The target was arsenate reductase: MEIWHNPRCSKSRAAKKALDDSGAEYTERRYLDAPPTAAELTEVLGKLGAEPWDITRTAEPVAKELGLADLPRDAANRERWIGLLADNPVLIQRPILVDGQTAVVGRDEEALRRIV

The starting nanobody, numbered sequentially like the target, was: EVQVVESGGGLVQPGGSLRLSCAASGFTDSSVYIPIAWYRQAPGNQHERVAIILENGFPIYPDSVKGRFTISRDNAKNTGYLQMNSLKSEDTAVYYCARILIRYATEEINKYWGQGTQVTVSS

Every structure and every effect on binding described here was computed rather than measured.

The first variant carried K111I, in the binder's CDR3 loop, where the lysine lay against the target's E65 and formed a salt bridge with it. What K111I did to predicted binding was weaken it. No reliable bound structure emerged, but isoleucine cannot pair with a glutamate's charge, so the missing salt bridge was a likely cause.

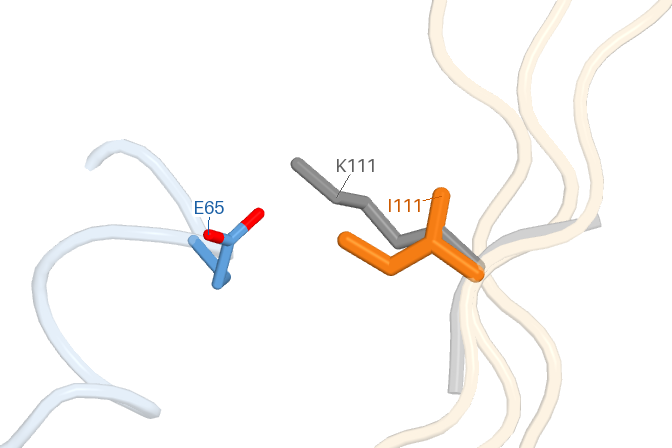
K111I near the target's E65, with the variant laid onto the earlier pose, the old side chain in gray, the new one in orange and the target residue in blue. The close-ups each come from a single predicted structure, whose polar contacts are dashed; the discussion ignores those that don't recur across predictions.

Next came I109H, also in CDR3, replacing an isoleucine that nestled against P61, V62 and E65 on a target helix. In this variant, the binder's predicted hold on the target was far weaker. The complex could not be modelled with confidence. A flat, polar histidine ring was probably a poor substitute for a branched hydrocarbon against proline and valine.

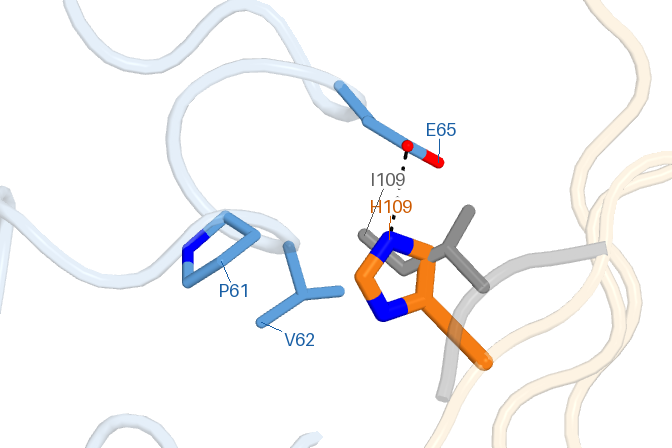
I109H with the target's P61, V62 and E65.

In CDR2, I52R changed a residue that rested on the target's L66. The variant was predicted to associate less readily than the starting design. Its position on the target was uncertain, though a long, charged arginine would plausibly struggle here, since leucine offers nothing to replace the water a charge gives up on burial.

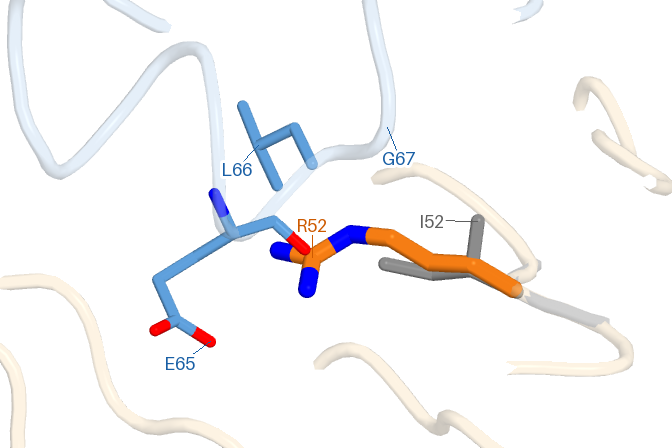
I52R, laid onto the earlier pose, with the target's E65, L66 and G67.

I100T put a smaller, polar threonine in place of a CDR3 isoleucine that only grazed the target's E65. Its effect was to weaken predicted binding sharply. There was no dependable structure to inspect, and so light a contact did not explain so large a loss. The isoleucine may have helped hold CDR3 in shape.

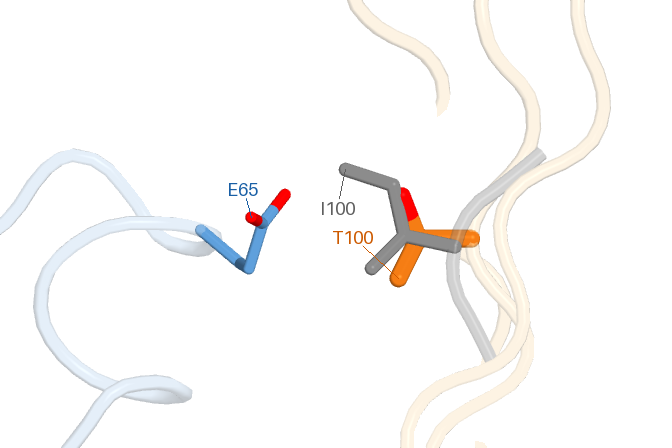
I100T beside the target's E65.

The binder's P35, in CDR1, also sat against the target's L66, and P35R exchanged it for arginine. The binder's computed grip became far weaker, and no convincing bound arrangement was found. A compact, nonpolar ring had given way to a bulky charged group, which probably did not fit beside the leucine.

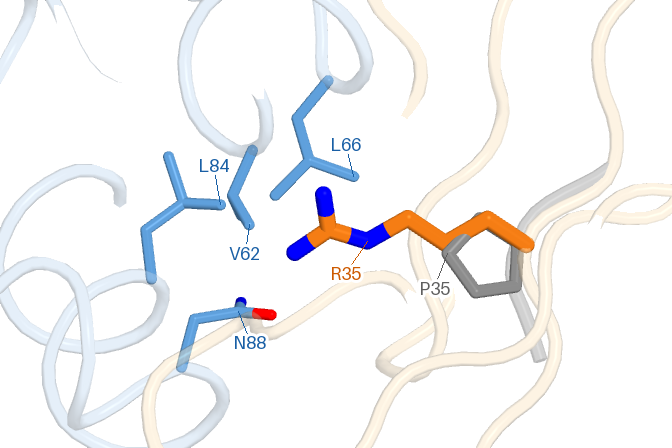
P35R, laid onto the earlier pose, with the target's V62, L66, L84 and N88.

Y61H swapped one ring for another in CDR2, where the tyrosine just brushed the target's D70. This variant was expected to bind about as readily as the starting design, which remained the best design so far. Histidine made the same faint contact, suggesting that this position lay at the fringe of the interface and could accept either ring.

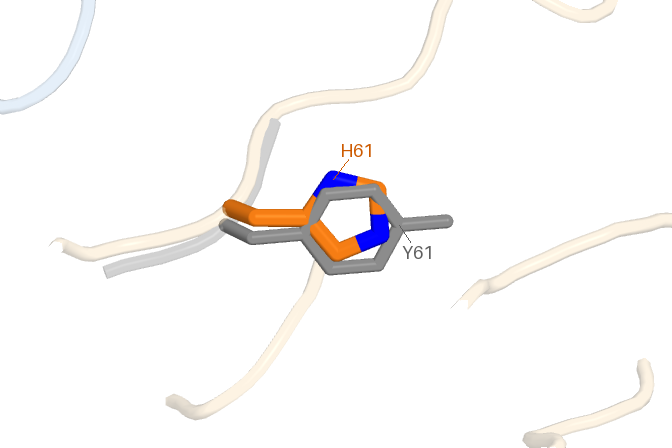
Y61H, with no target residue close enough to be drawn.

L54M altered a CDR2 leucine that touched two target leucines, L66 and L84. What the mutation did to predicted binding was strengthen it. Methionine kept both contacts, and the binder's F58 now reached L84 too. An unbranched, flexible side chain may have let the two binder residues settle more snugly onto this hydrophobic patch. L54M was carried forward.

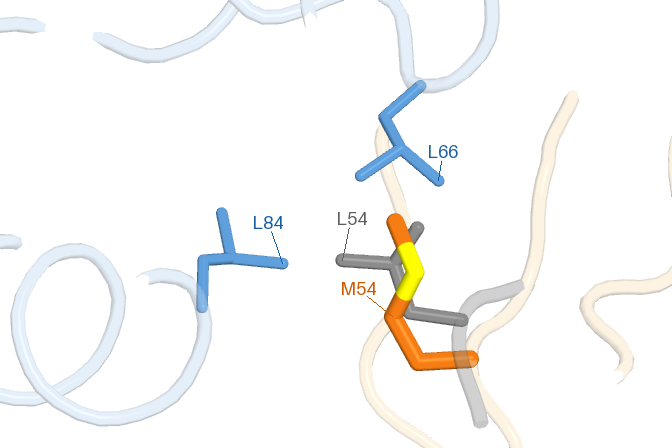
L54M with the target's L66 and L84.

On that background, I102F enlarged a CDR3 residue lying against the target's V62 and L66. In the I102F variant, the modelled hold on the target was weaker. Phenylalanine retained both partners and added the target's E65, so the loss was not for want of contact. The rigid ring may simply have fitted the helix surface less comfortably than isoleucine.

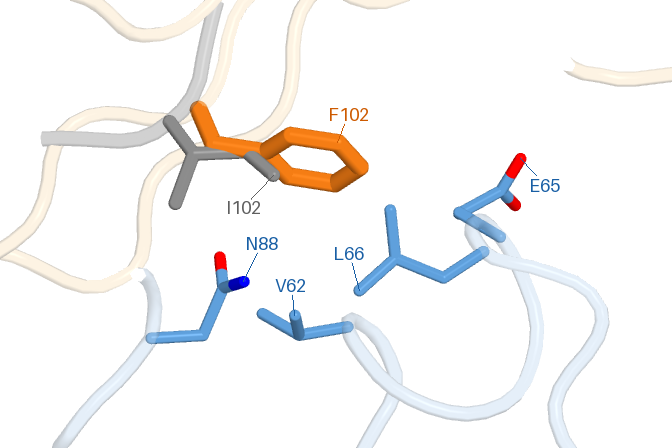
I102F with the target's V62, E65, L66 and N88.

F58P replaced the CDR2 phenylalanine that spanned the target's L71, R80 and L84. The variant was predicted to associate less readily than the best design so far. Proline reached only R80. Hydrogen bonds appeared elsewhere, from the binder's Y33 to the target's N88, and from the binder's backbone at P59 and A105 to the target's R80 and R8, respectively. Apparently they did not make up for losing an aromatic ring against two leucines.

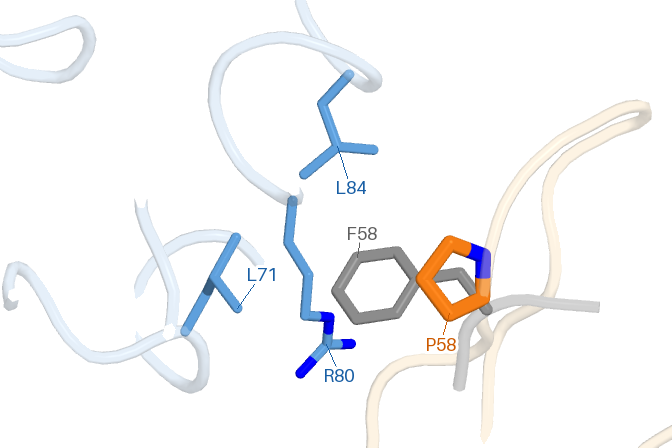
F58P with the target's L71, R80 and L84.

K111I was then applied to the design carrying L54M, where the binder's lysine still leaned on the target's E65 and paired with its charge. The effect on computed binding was to weaken it. Isoleucine stayed in contact with E65 but could not form the salt bridge. Although the binder gained a hydrogen bond from N56 to the target's D87 and a salt bridge from E107 to the target's R57, the charge pair at E65 seemed to matter more.

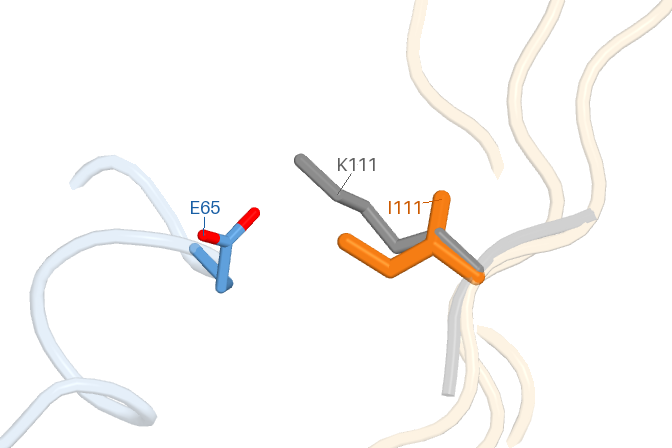
K111I beside the target's E65, with the old binder laid onto the new pose.

Y104R introduced arginine in CDR3, where a tyrosine had rested against the target's D87. With this mutation, the binder's predicted hold was stronger. The arginine only skimmed D87, while the binder's neighboring A105 came to rest on the target's L32. Those contacts did not fully explain the gain, though a positive charge near an aspartate may have helped even without a close pairing. Y104R joined L54M in the best design so far.

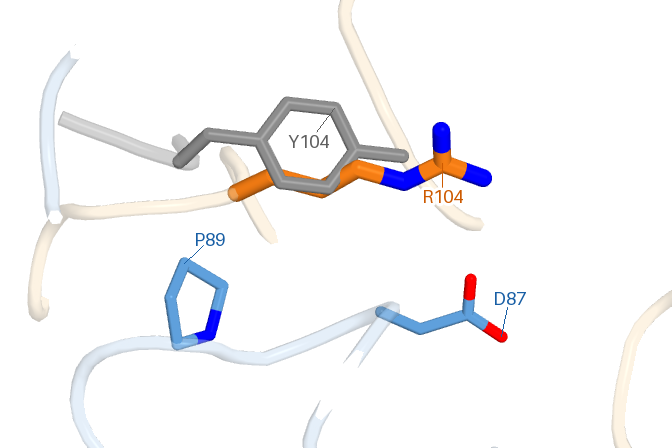
Y104R with the target's D87 and P89.

In CDR1, Y33H changed a tyrosine that lay against the target's N88. The variant was computed to associate about as readily as the best design so far, and it was not kept. Histidine touched the target's D87 and hydrogen-bonded to N88. A new hydrogen bond often just replaces one with water, which could explain the even trade.

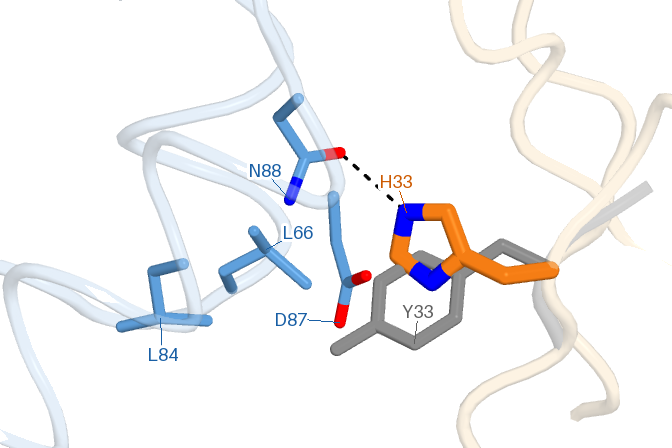
Y33H with the target's L66, L84, D87 and N88.

I52L exchanged the CDR2 isoleucine on the target's L66 for its isomer, leucine. What this did to predicted binding was weaken it greatly. Leucine still met L66, but the binder's I60 lost the target's L71, and its A105 lost the target's L32. Moving the side chain's branch point may have shifted how the whole binder sat. Together with I52R, this suggested that the position needed isoleucine's shape as well as its nonpolar character.

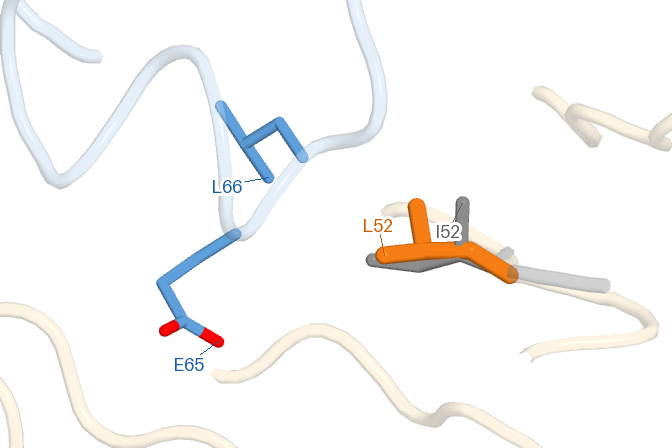
I52L with the target's E65 and L66.

Y33F removed the hydroxyl from the CDR1 tyrosine next to the target's N88. In this variant, the binder's expected hold was essentially unchanged, and tyrosine stayed. Phenylalanine lay against the target's D87 instead. With tyrosine, histidine and phenylalanine all faring alike, the hydroxyl appeared to contribute little.

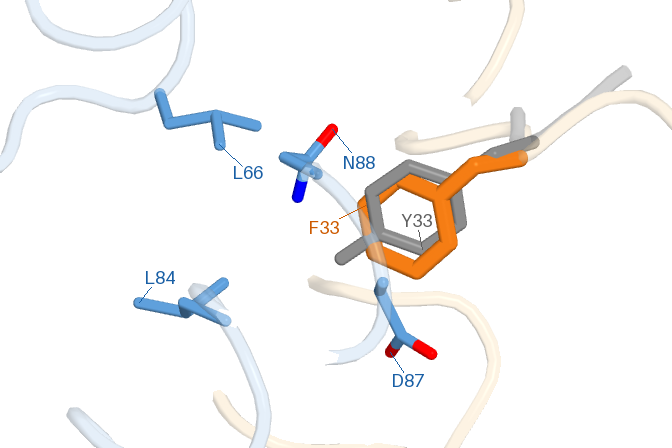
Y33F with the target's L66, L84, D87 and N88.

I100N placed asparagine at the CDR3 position where isoleucine made glancing contact with the target's E65. The variant was predicted to bind far less readily than the best design so far, and it could not be placed reliably on the target. Threonine had been similarly costly, so this position probably needed hydrophobic bulk, perhaps to support the binder's own loop.

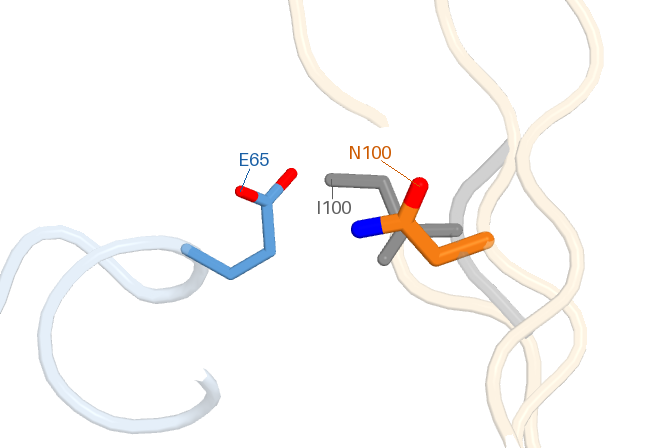
I100N, laid onto the earlier pose, beside the target's E65.

E107G removed the side chain of a CDR3 glutamate that sat close to another negative charge, the target's E60. Its effect was to strengthen predicted binding greatly. Glycine itself made only slight contact with the target's V62 and V90. Elsewhere, the binder's Y39 gained a hydrogen bond to the target's E65, its I100 settled against that same glutamate, and its R104 hydrogen-bonded to the backbone of the target's D87, although A105 let go of the target's L32. Relief from charge repulsion was a likely reason, and glycine's flexibility may also have let the loop sit closer. E107G was carried forward with L54M and Y104R.

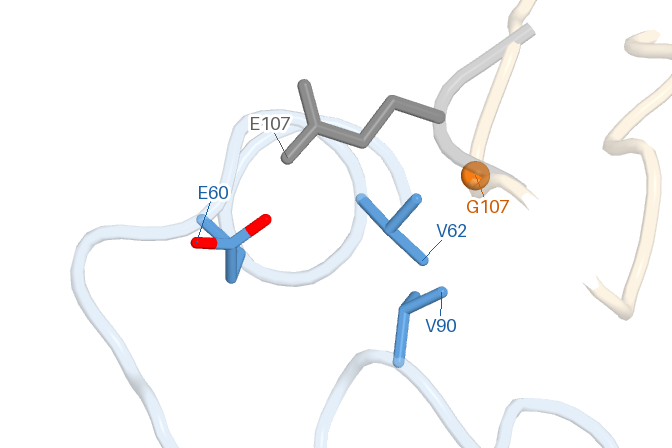
E107G with the target's E60, V62 and V90.

A105Y put a large ring on a CDR3 position where alanine lightly brushed the target's L32, D33 and V90. The binder's modelled grip was weaker in this variant. Tyrosine reached D33 and P35 on the target, but the binder's R49 lost its hydrogen bond to the backbone of the target's E65, and its I100 drew away from that residue. Making room for the ring may have pulled the binder off more valuable contacts.

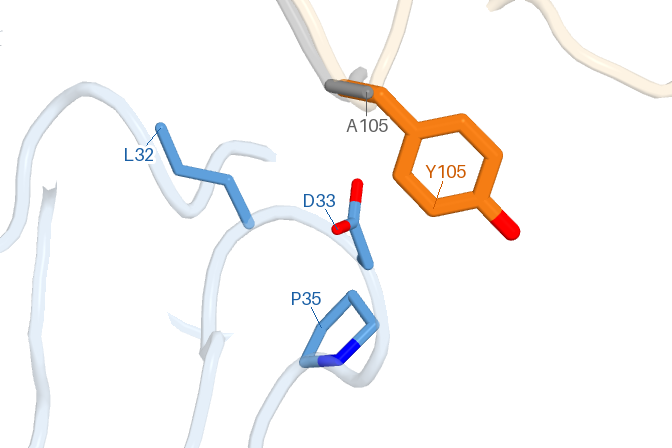
A105Y with the target's L32, D33 and P35.

R104K exchanged one positive residue for another in CDR3. By this point, the arginine formed both a salt bridge with the target's D87 and a hydrogen bond to its backbone. The variant was predicted to associate about as readily as the best design so far, so arginine was retained. Lysine only grazed the target's D87, P89 and V90, and the binder's F58 lost contact with the target's L84. Positive charge in this neighborhood may therefore have mattered more than arginine's particular bonds.

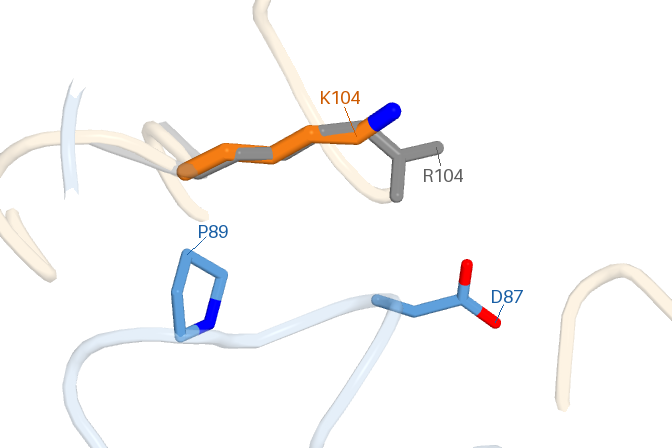
R104K with the target's D87 and P89.

P35G replaced the CDR1 proline that sat on the target's L66. What P35G did to predicted binding was weaken it. Glycine made no consistent contact with the target, and the binder's M54 and I60 lost their contacts with the target's L84 and L71, respectively. Proline probably both filled a small space and steadied the backbone, a combination that neither glycine nor arginine could offer.

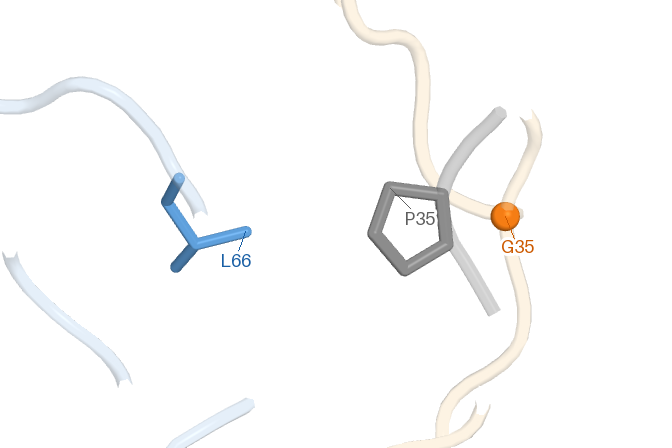
P35G beside the target's L66.

The best design overall combined L54M, Y104R and E107G. It had a confidently modelled interface and was predicted to bind far better than the starting nanobody. Its sequence was: EVQVVESGGGLVQPGGSLRLSCAASGFTDSSVYIPIAWYRQAPGNQHERVAIIMENGFPIYPDSVKGRFTISRDNAKNTGYLQMNSLKSEDTAVYYCARILIRRATGEINKYWGQGTQVTVSS

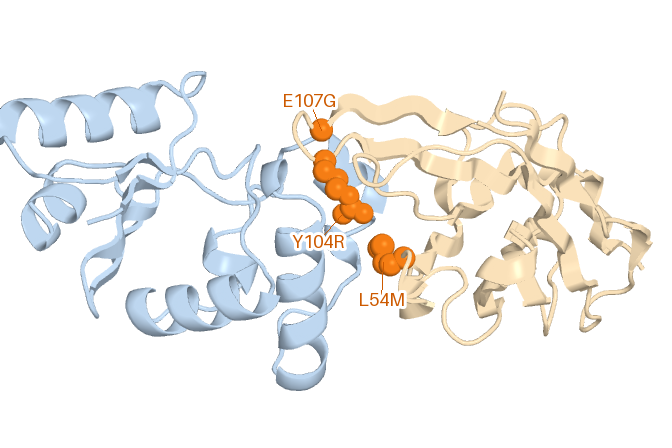
The whole final complex, with the target in pale blue, the binder in pale orange and the side chains that differ from the start as orange spheres.

Taken together, the predictions favored a binder that covered the target's hydrophobic V62, L66, L71 and L84 with closely fitting nonpolar side chains. On the binder, that meant a compact proline at 35, a flexible methionine at 54, an aromatic ring at 58, and isoleucines at 52, 102 and 109. Isoleucine was also strongly preferred to small polar residues at 100, despite its modest contact with the target.

Around that patch, the predictions favored complementing the target's acidic residues: lysine at binder position 111 to pair with the target's E65, arginine or lysine at 104 near its D87, and glycine rather than glutamate at 107 near its E60. The binder's framework added polar contacts, from Y39 to the target's E65 and from R49 to its K64, E65 and D70, though neither position was varied. Binder positions 33 and 61 tolerated the other rings tried.

The changes to avoid, by these predictions, were charged or polar residues at the binder's hydrophobic positions, large rings at 102 or 105, trimming the side chains at 35 or 58, and removing the positive charge at 111. Shape counted alongside chemistry, and at position 52 even leucine was a poor stand-in for isoleucine.